Scientist: The target is a bacterial DUF2584 family protein: MATPLSMEWILITNGKEQRLNDEDNLFEIVFEGYRIFPLNEKLEIKRTLKSEQLGAGIIEELTFKNHFTYCKYRLVSLHSVN

The starting minibinder is: QHLSFPELSDRFGLIARLRPEGPDRIRITFEGADGSEVPIFLPPRDARQKYLYLSDANLRAVLALVRQ

Backbone model:
Amino acid sequence: MATPLSMEWILITNGKEQRLNDEDNLFEIVFEGYRIFPLNEKLEIKRTLKSEQLGAGIIEELTFKNHFTYCKYRLVSLHSVN
Amino acid sequence: QHLSFPELSDRFGLIARLRPEGPDRIRITFEGADGSEVPIFLPPRDARQKYLYLSDANLRAVLALVRQ
Repeated sequence: MATPLSMEWILITNGKEQRLNDEDNLFEIVFEGYRIFPLNEKLEIKRTLKSEQLGAGIIEELTFKNHFTYCKYRLVSLHSVN
Repeated sequence: QHLSFPELSDRFGLIARLRPEGPDRIRITFEGADGSEVPIFLPPRDARQKYLYLSDANLRAVLALVRQ
């Protein structure tokens, strides 16, 4: 019996995101394991759990393959305090 | 039995891909090793569930990708 996955409402990147397209602010981040995020909704993005919010993004695709989660998202706003 | 679709992907060697389709539904596509695909559509409110449950019919459709 599988344990239900918890939906996550904050995308924590740890600096591992990769820009897929310079013009569209489209990024991909790969997580080990299966992570579920809300799609097509504005989501808080942070670099680390303790960091200030980097901005907000909208996840446009989740792919689950071979124990990895491939998350494609569009950065829709930046929040910079520095 | 309630299995999340990522766990189905892992258990049966399928790729599960989720994309929004319009404002009110999520398209979940399971892809078999030969490239065959089975799309499943979630009702609007179910797209916000912590995990996804497959009906018997949806489960049978996904398992057909594994057979043969």

All structures and binding changes here are computed, not measured.

Would you expect F5Y with Q49H to help this binder engage the target?

Colleague: No, predicted engagement seems unaffected. Either aromatic ring at binder position 5, in the first helix, rests against target F64. Loop residue 49 gives up only a glancing contact with target M7.

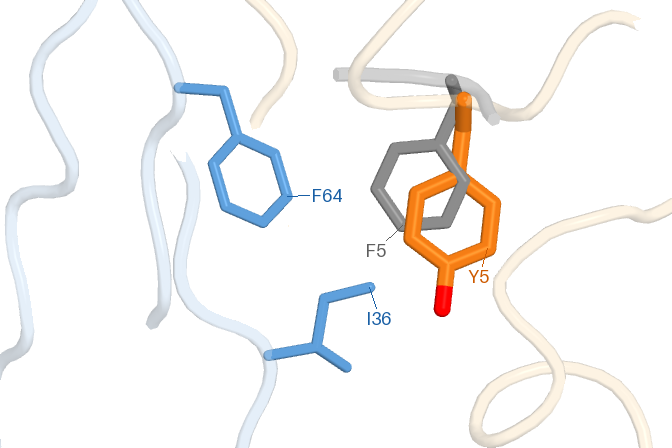
F5Y near target I36 and F64, with the old side chain gray, the new one orange and target residues blue. The close-ups each come from a single predicted structure, whose polar contacts are dashed; the description keeps to bonds found in a majority of the models.

Scientist: Rate E7D with L14A as positive, negative, or null for affinity.

Colleague: Negative, the predictions say. Binder E7 lies against target A2, whereas the shorter aspartate just grazes target M1 and T3. Loop position 14 skims target F64 either way, so the contacts leave the cause unclear.

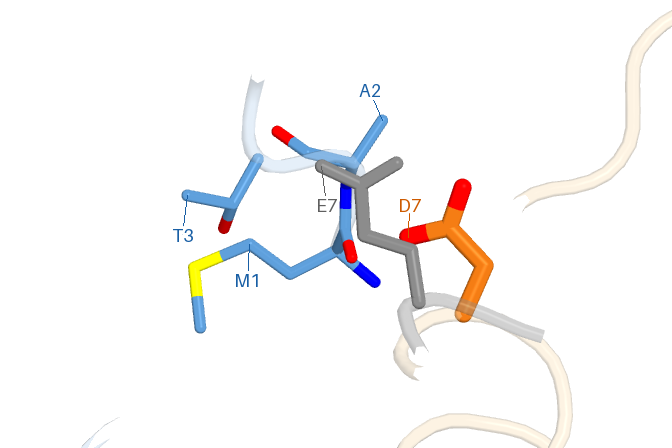
E7D beside target M1, A2 and T3.

Scientist: True or false: F5W, R17A and P20D together would favor binding.

Colleague: False; they should strongly disfavor it. In the running best, binder F5 meets target F64, while the first strand's R17 bonds to target E61 and T63, and its P20 touches target L39, N40 and E60. The variant cannot be placed reliably, so repulsion between the new aspartate and target E60 is only a possibility.

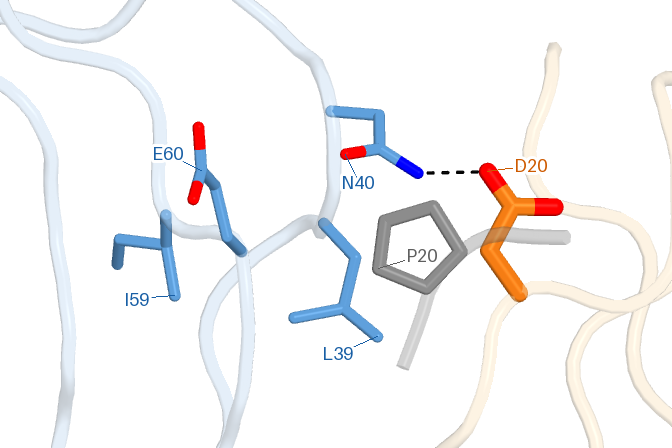
P20D with target L39, N40, I59 and E60.

Scientist: Does the L3F, Y51W design retain, exceed, or fall short of the running best's binding?

Colleague: It should retain it. Binder position 3 makes no lasting contact either way. Loop residue 51 loses its hold on target P4, which suggests that contact is dispensable.

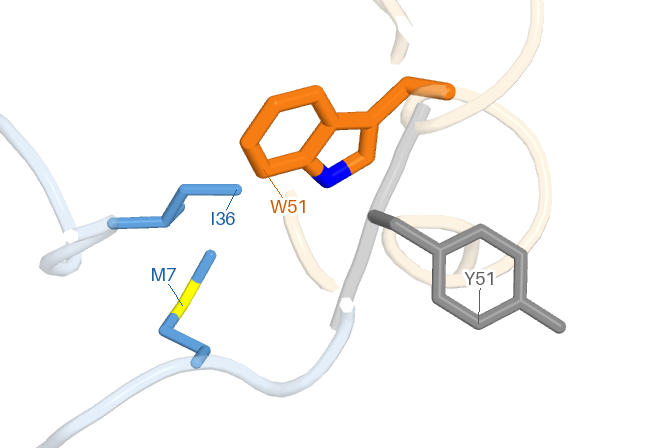
Y51W near target M7 and I36, with the old binder overlaid on the new pose.

Scientist: Would you expect P6M with E7T to help?

Colleague: No, modelled binding hardly moves. In the first helix, methionine keeps proline's contact with target Y34 but not with L5 or F64, and threonine leaves target A2. Binder I26 newly meets target L39, perhaps compensating.

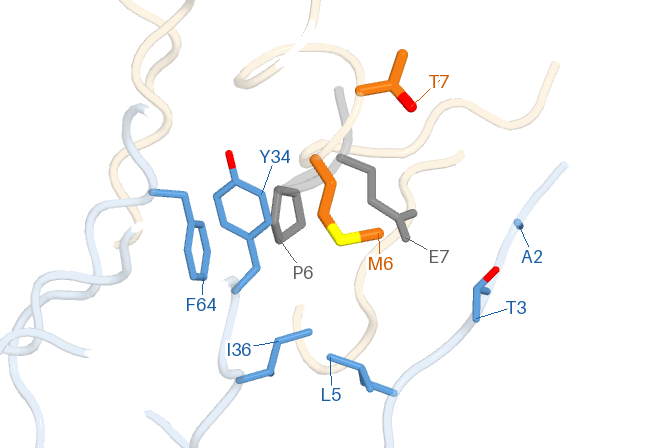
P6M and E7T with target A2, L5, Y34 and F64.

Scientist: How would you rate I15V with Q49V for affinity?

Colleague: Most likely null, by prediction. The smaller valine at strand position 15 still reaches target K65, and binder residue 49 loses only its faint touch on target M7.

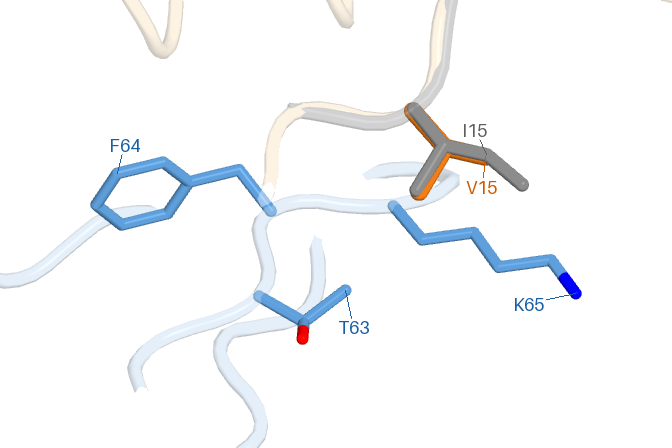
I15V beside target T63, F64 and K65.

Scientist: True or false: S9V with P44K would favor binding.

Colleague: True, as modelled, and this becomes the running best. Binder S9 hydrogen-bonds to the backbone of target F64; valine instead nestles against target Y34, F64 and K65. In the second helix, lysine adds a salt bridge to target E41 where proline has no stable contact. Binder I26 also replaces P20 against target L39. Both nonpolar burial and charge pairing plausibly contribute.

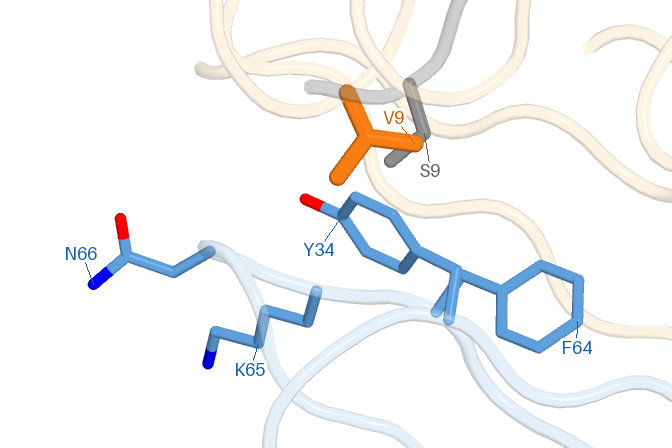
S9V among target Y34, F64, K65 and N66.

Scientist: Does V9M with R19D retain, exceed, or fall short of that binding?

Colleague: It is predicted to fall far short. Binder R19, on the first strand, forms a salt bridge with target E61; aspartate puts a like charge there, probably repelling it. Methionine loses target K65, and binder I26 leaves target L39, so the blame may be shared.

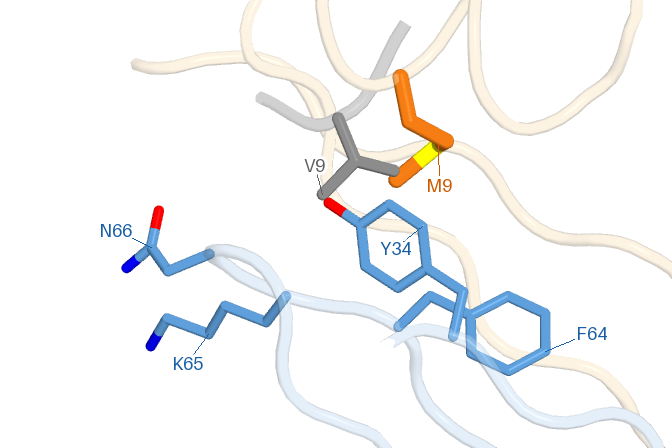
V9M among target Y34, F64, K65 and N66.

Scientist: Should A16V, R48H and K50I help engagement?

Colleague: No, computed binding stays level. Binder residue 16 keeps its backbone hydrogen bond and side-chain contact with target F64. Histidine 48 loses the salt bridge to target E41 and only brushes M7, while binder loop residue 50 shifts from target I36 to P4 and L5.

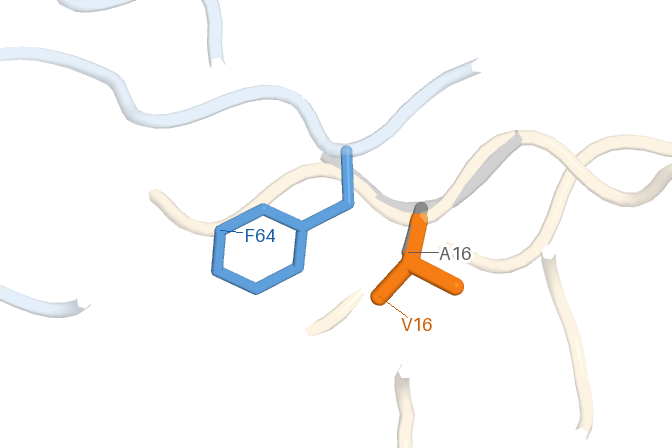
A16V beside target F64.

Scientist: Positive, negative, or null for R19H with P20F?

Colleague: Negative for predicted affinity. Histidine still touches target E61 but lacks arginine's salt bridge, and phenylalanine keeps target N40 while losing E60. Binder V9 also leaves target Y34, though binder E7 gains target A2. Neither substitution can be singled out.

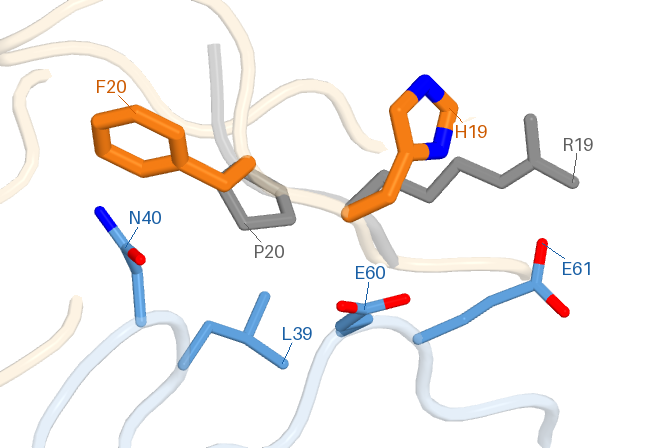
P20F and R19H with target L39, N40, E60 and E61.

Scientist: True or false: A16G with K50R would favor binding.

Colleague: False; the pair is expected to disfavor it. Glycine keeps the backbone bond to target F64 but has no side chain to lean on it, and may loosen the strand. Binder residue 50 moves from target I36 to P4. Binder D10 also loses its hydrogen bond to target Y34, and binder I26 its contact with target L39.

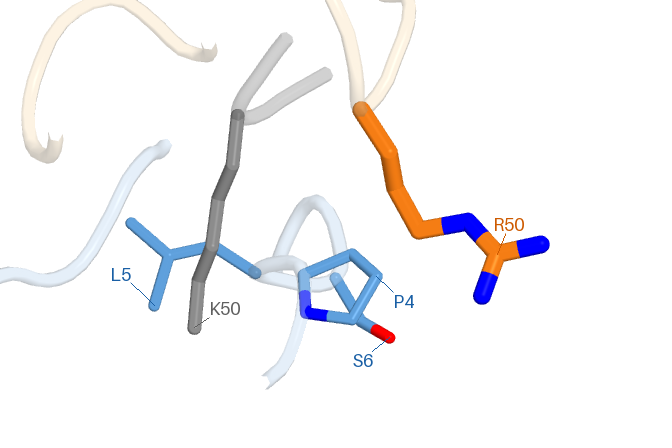
K50R near target P4, L5 and S6, with the old binder overlaid on the new pose.

Scientist: How does a design with F5L, I15T and L42I compare with the running best?

Colleague: It exceeds it in predicted binding and takes its place. Binder positions 5 and 15 still meet target F64 and K65 respectively, and position 42, in the third strand, stays off the interface. Binder K50 gains a backbone hydrogen bond with target L5, while binder A16 loses side-chain contact with target F64. The benefit may be indirect, since the substituted residues keep the same partners.

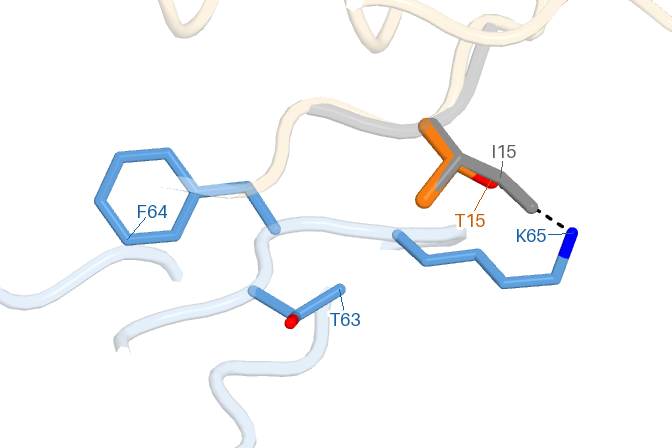
I15T beside target T63, F64 and K65.

Scientist: Would you expect L18N with I26L to help?

Colleague: No, engagement should be similar. Asparagine keeps the strand's backbone pairing with target L62 and adds a hydrogen bond there, but leaves target F64. Binder residue 26, in the second strand, still meets target L39. Elsewhere, new nonpolar contacts may offset lost bonds from binder R48 and K50 to target E41 and L5.

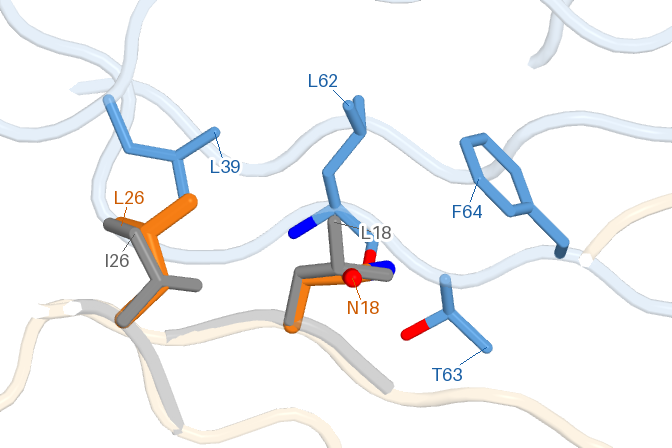
L18N and I26L with target L39, L62, T63 and F64.

Scientist: Rate R19L with K50R for affinity.

Colleague: Null is the prediction. Leucine lies against target E61 without the salt bridge, and arginine 50 preserves the backbone bond to target L5. Binder position 19 apparently can do without a positive charge here.

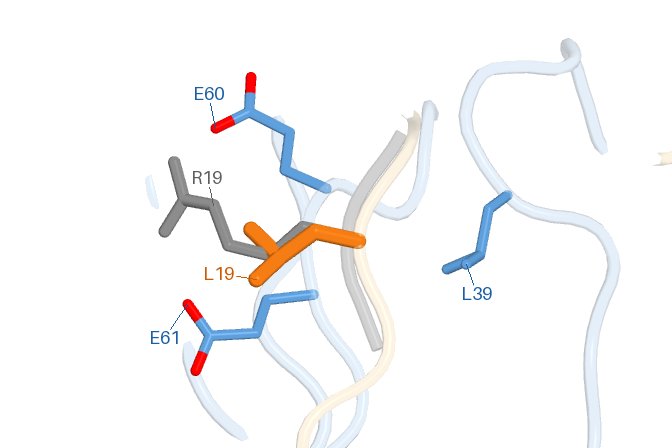
R19L near target L39, E60 and E61.

Scientist: True or false: G32K with R48A would favor binding.

Colleague: True in the predictions, making this the running best. The contacts don't readily explain it. Binder position 32, in the second strand, has no steady partner before or after. Alanine 48 gives up arginine's contacts with target W9 and E41 and scarcely reaches M7, although binder L18 now settles against target L62.

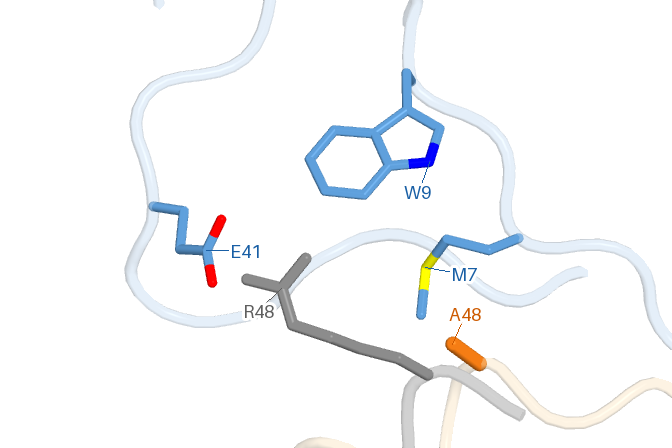
R48A with target M7, W9 and E41.

Scientist: Does A48R with K50P retain, exceed, or fall short of that binding?

Colleague: It should retain it. Arginine regains target M7, W9 and the E41 salt bridge. Proline, which has no amide hydrogen, loses the backbone bond to target L5. These effects may cancel, or both may be small.

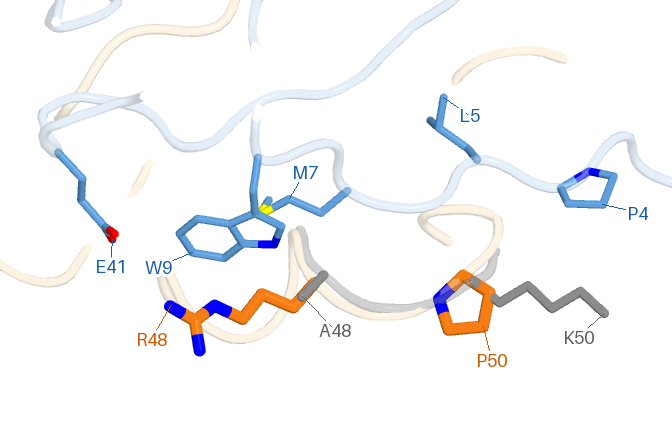
A48R and K50P with target P4, L5, M7, W9 and E41.

Scientist: Would D10N, L18W and K44H help engagement?

Colleague: No, they are predicted to hinder it greatly. In the first helix, asparagine keeps the hydrogen bond to target Y34 but loses that to H67. Histidine 44 stays against target E41 without the salt bridge. Tryptophan adds target I36 and L39 to leucine's contacts, yet its bulk may strain the fit.

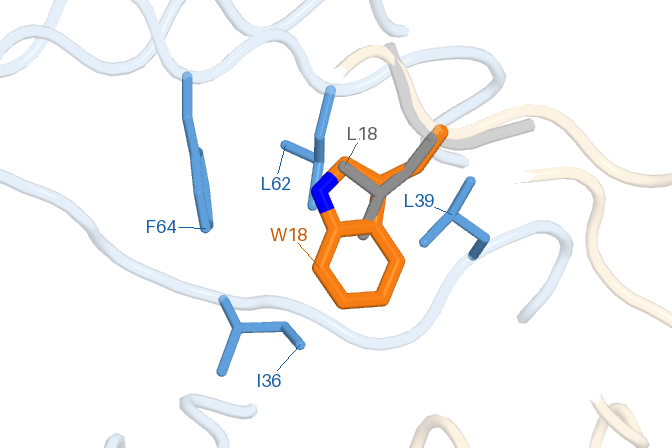
L18W among target I36, L39, L62 and F64.

Scientist: Rate D10N with A48V as positive, negative, or null.

Colleague: Null for computed affinity. Asparagine again loses its bond to target H67, while valine sits more fully against target M7 than alanine does. That points toward L18W or K44H in the previous design, unless valine is masking a cost.

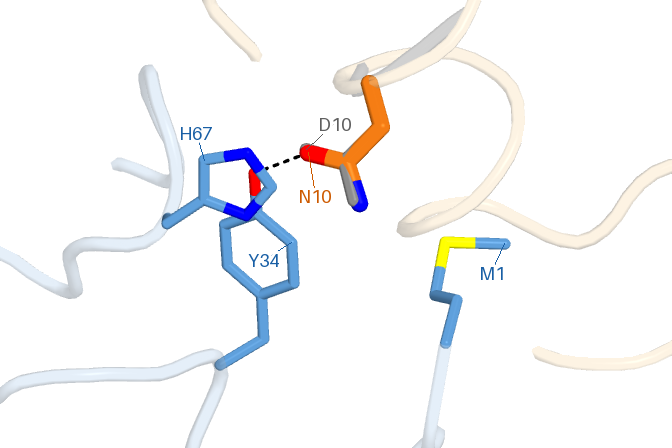
D10N near target M1, Y34 and H67.

Scientist: Which design is best overall?

Colleague: The one carrying F5L, S9V, I15T, G32K, L42I, P44K and R48A, with a confidently modelled interface and far better predicted binding than the start: QHLSLPELVDRFGLTARLRPEGPDRIRITFEKADGSEVPIFIPKRDAAQKYLYLSDANLRAVLALVRQ

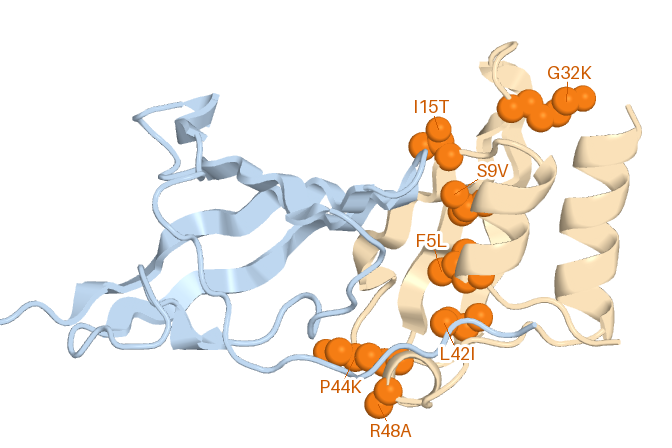
The final complex, with the target pale blue, the binder pale orange and side chains that differ from the start as orange spheres.

Scientist: What does this target want from a binder?

Colleague: The predictions favor a strand whose backbone at positions 16 and 18 pairs with target F64 and L62, surrounded by moderately sized nonpolar side chains. Binder L5, V9 and L18 gather on target F64, binder P6 and V9 cover target Y34, and binder I26 meets target L39.

Polar contacts complete the site: binder K44 with target E41, binder R19 with target E61, binder R17 with target T63, and binder D10 with target Y34 and H67. The backbone of binder K50 bonds to target L5. Asparagine at binder position 10 and leucine at 19 appear tolerated, and position 48 can be small.

The predictions argue against acidic residues facing target E60 and E61, glycine at binder position 16, and tryptophan at 18 combined with histidine at 44. Each warning is an inference from substitutions made together.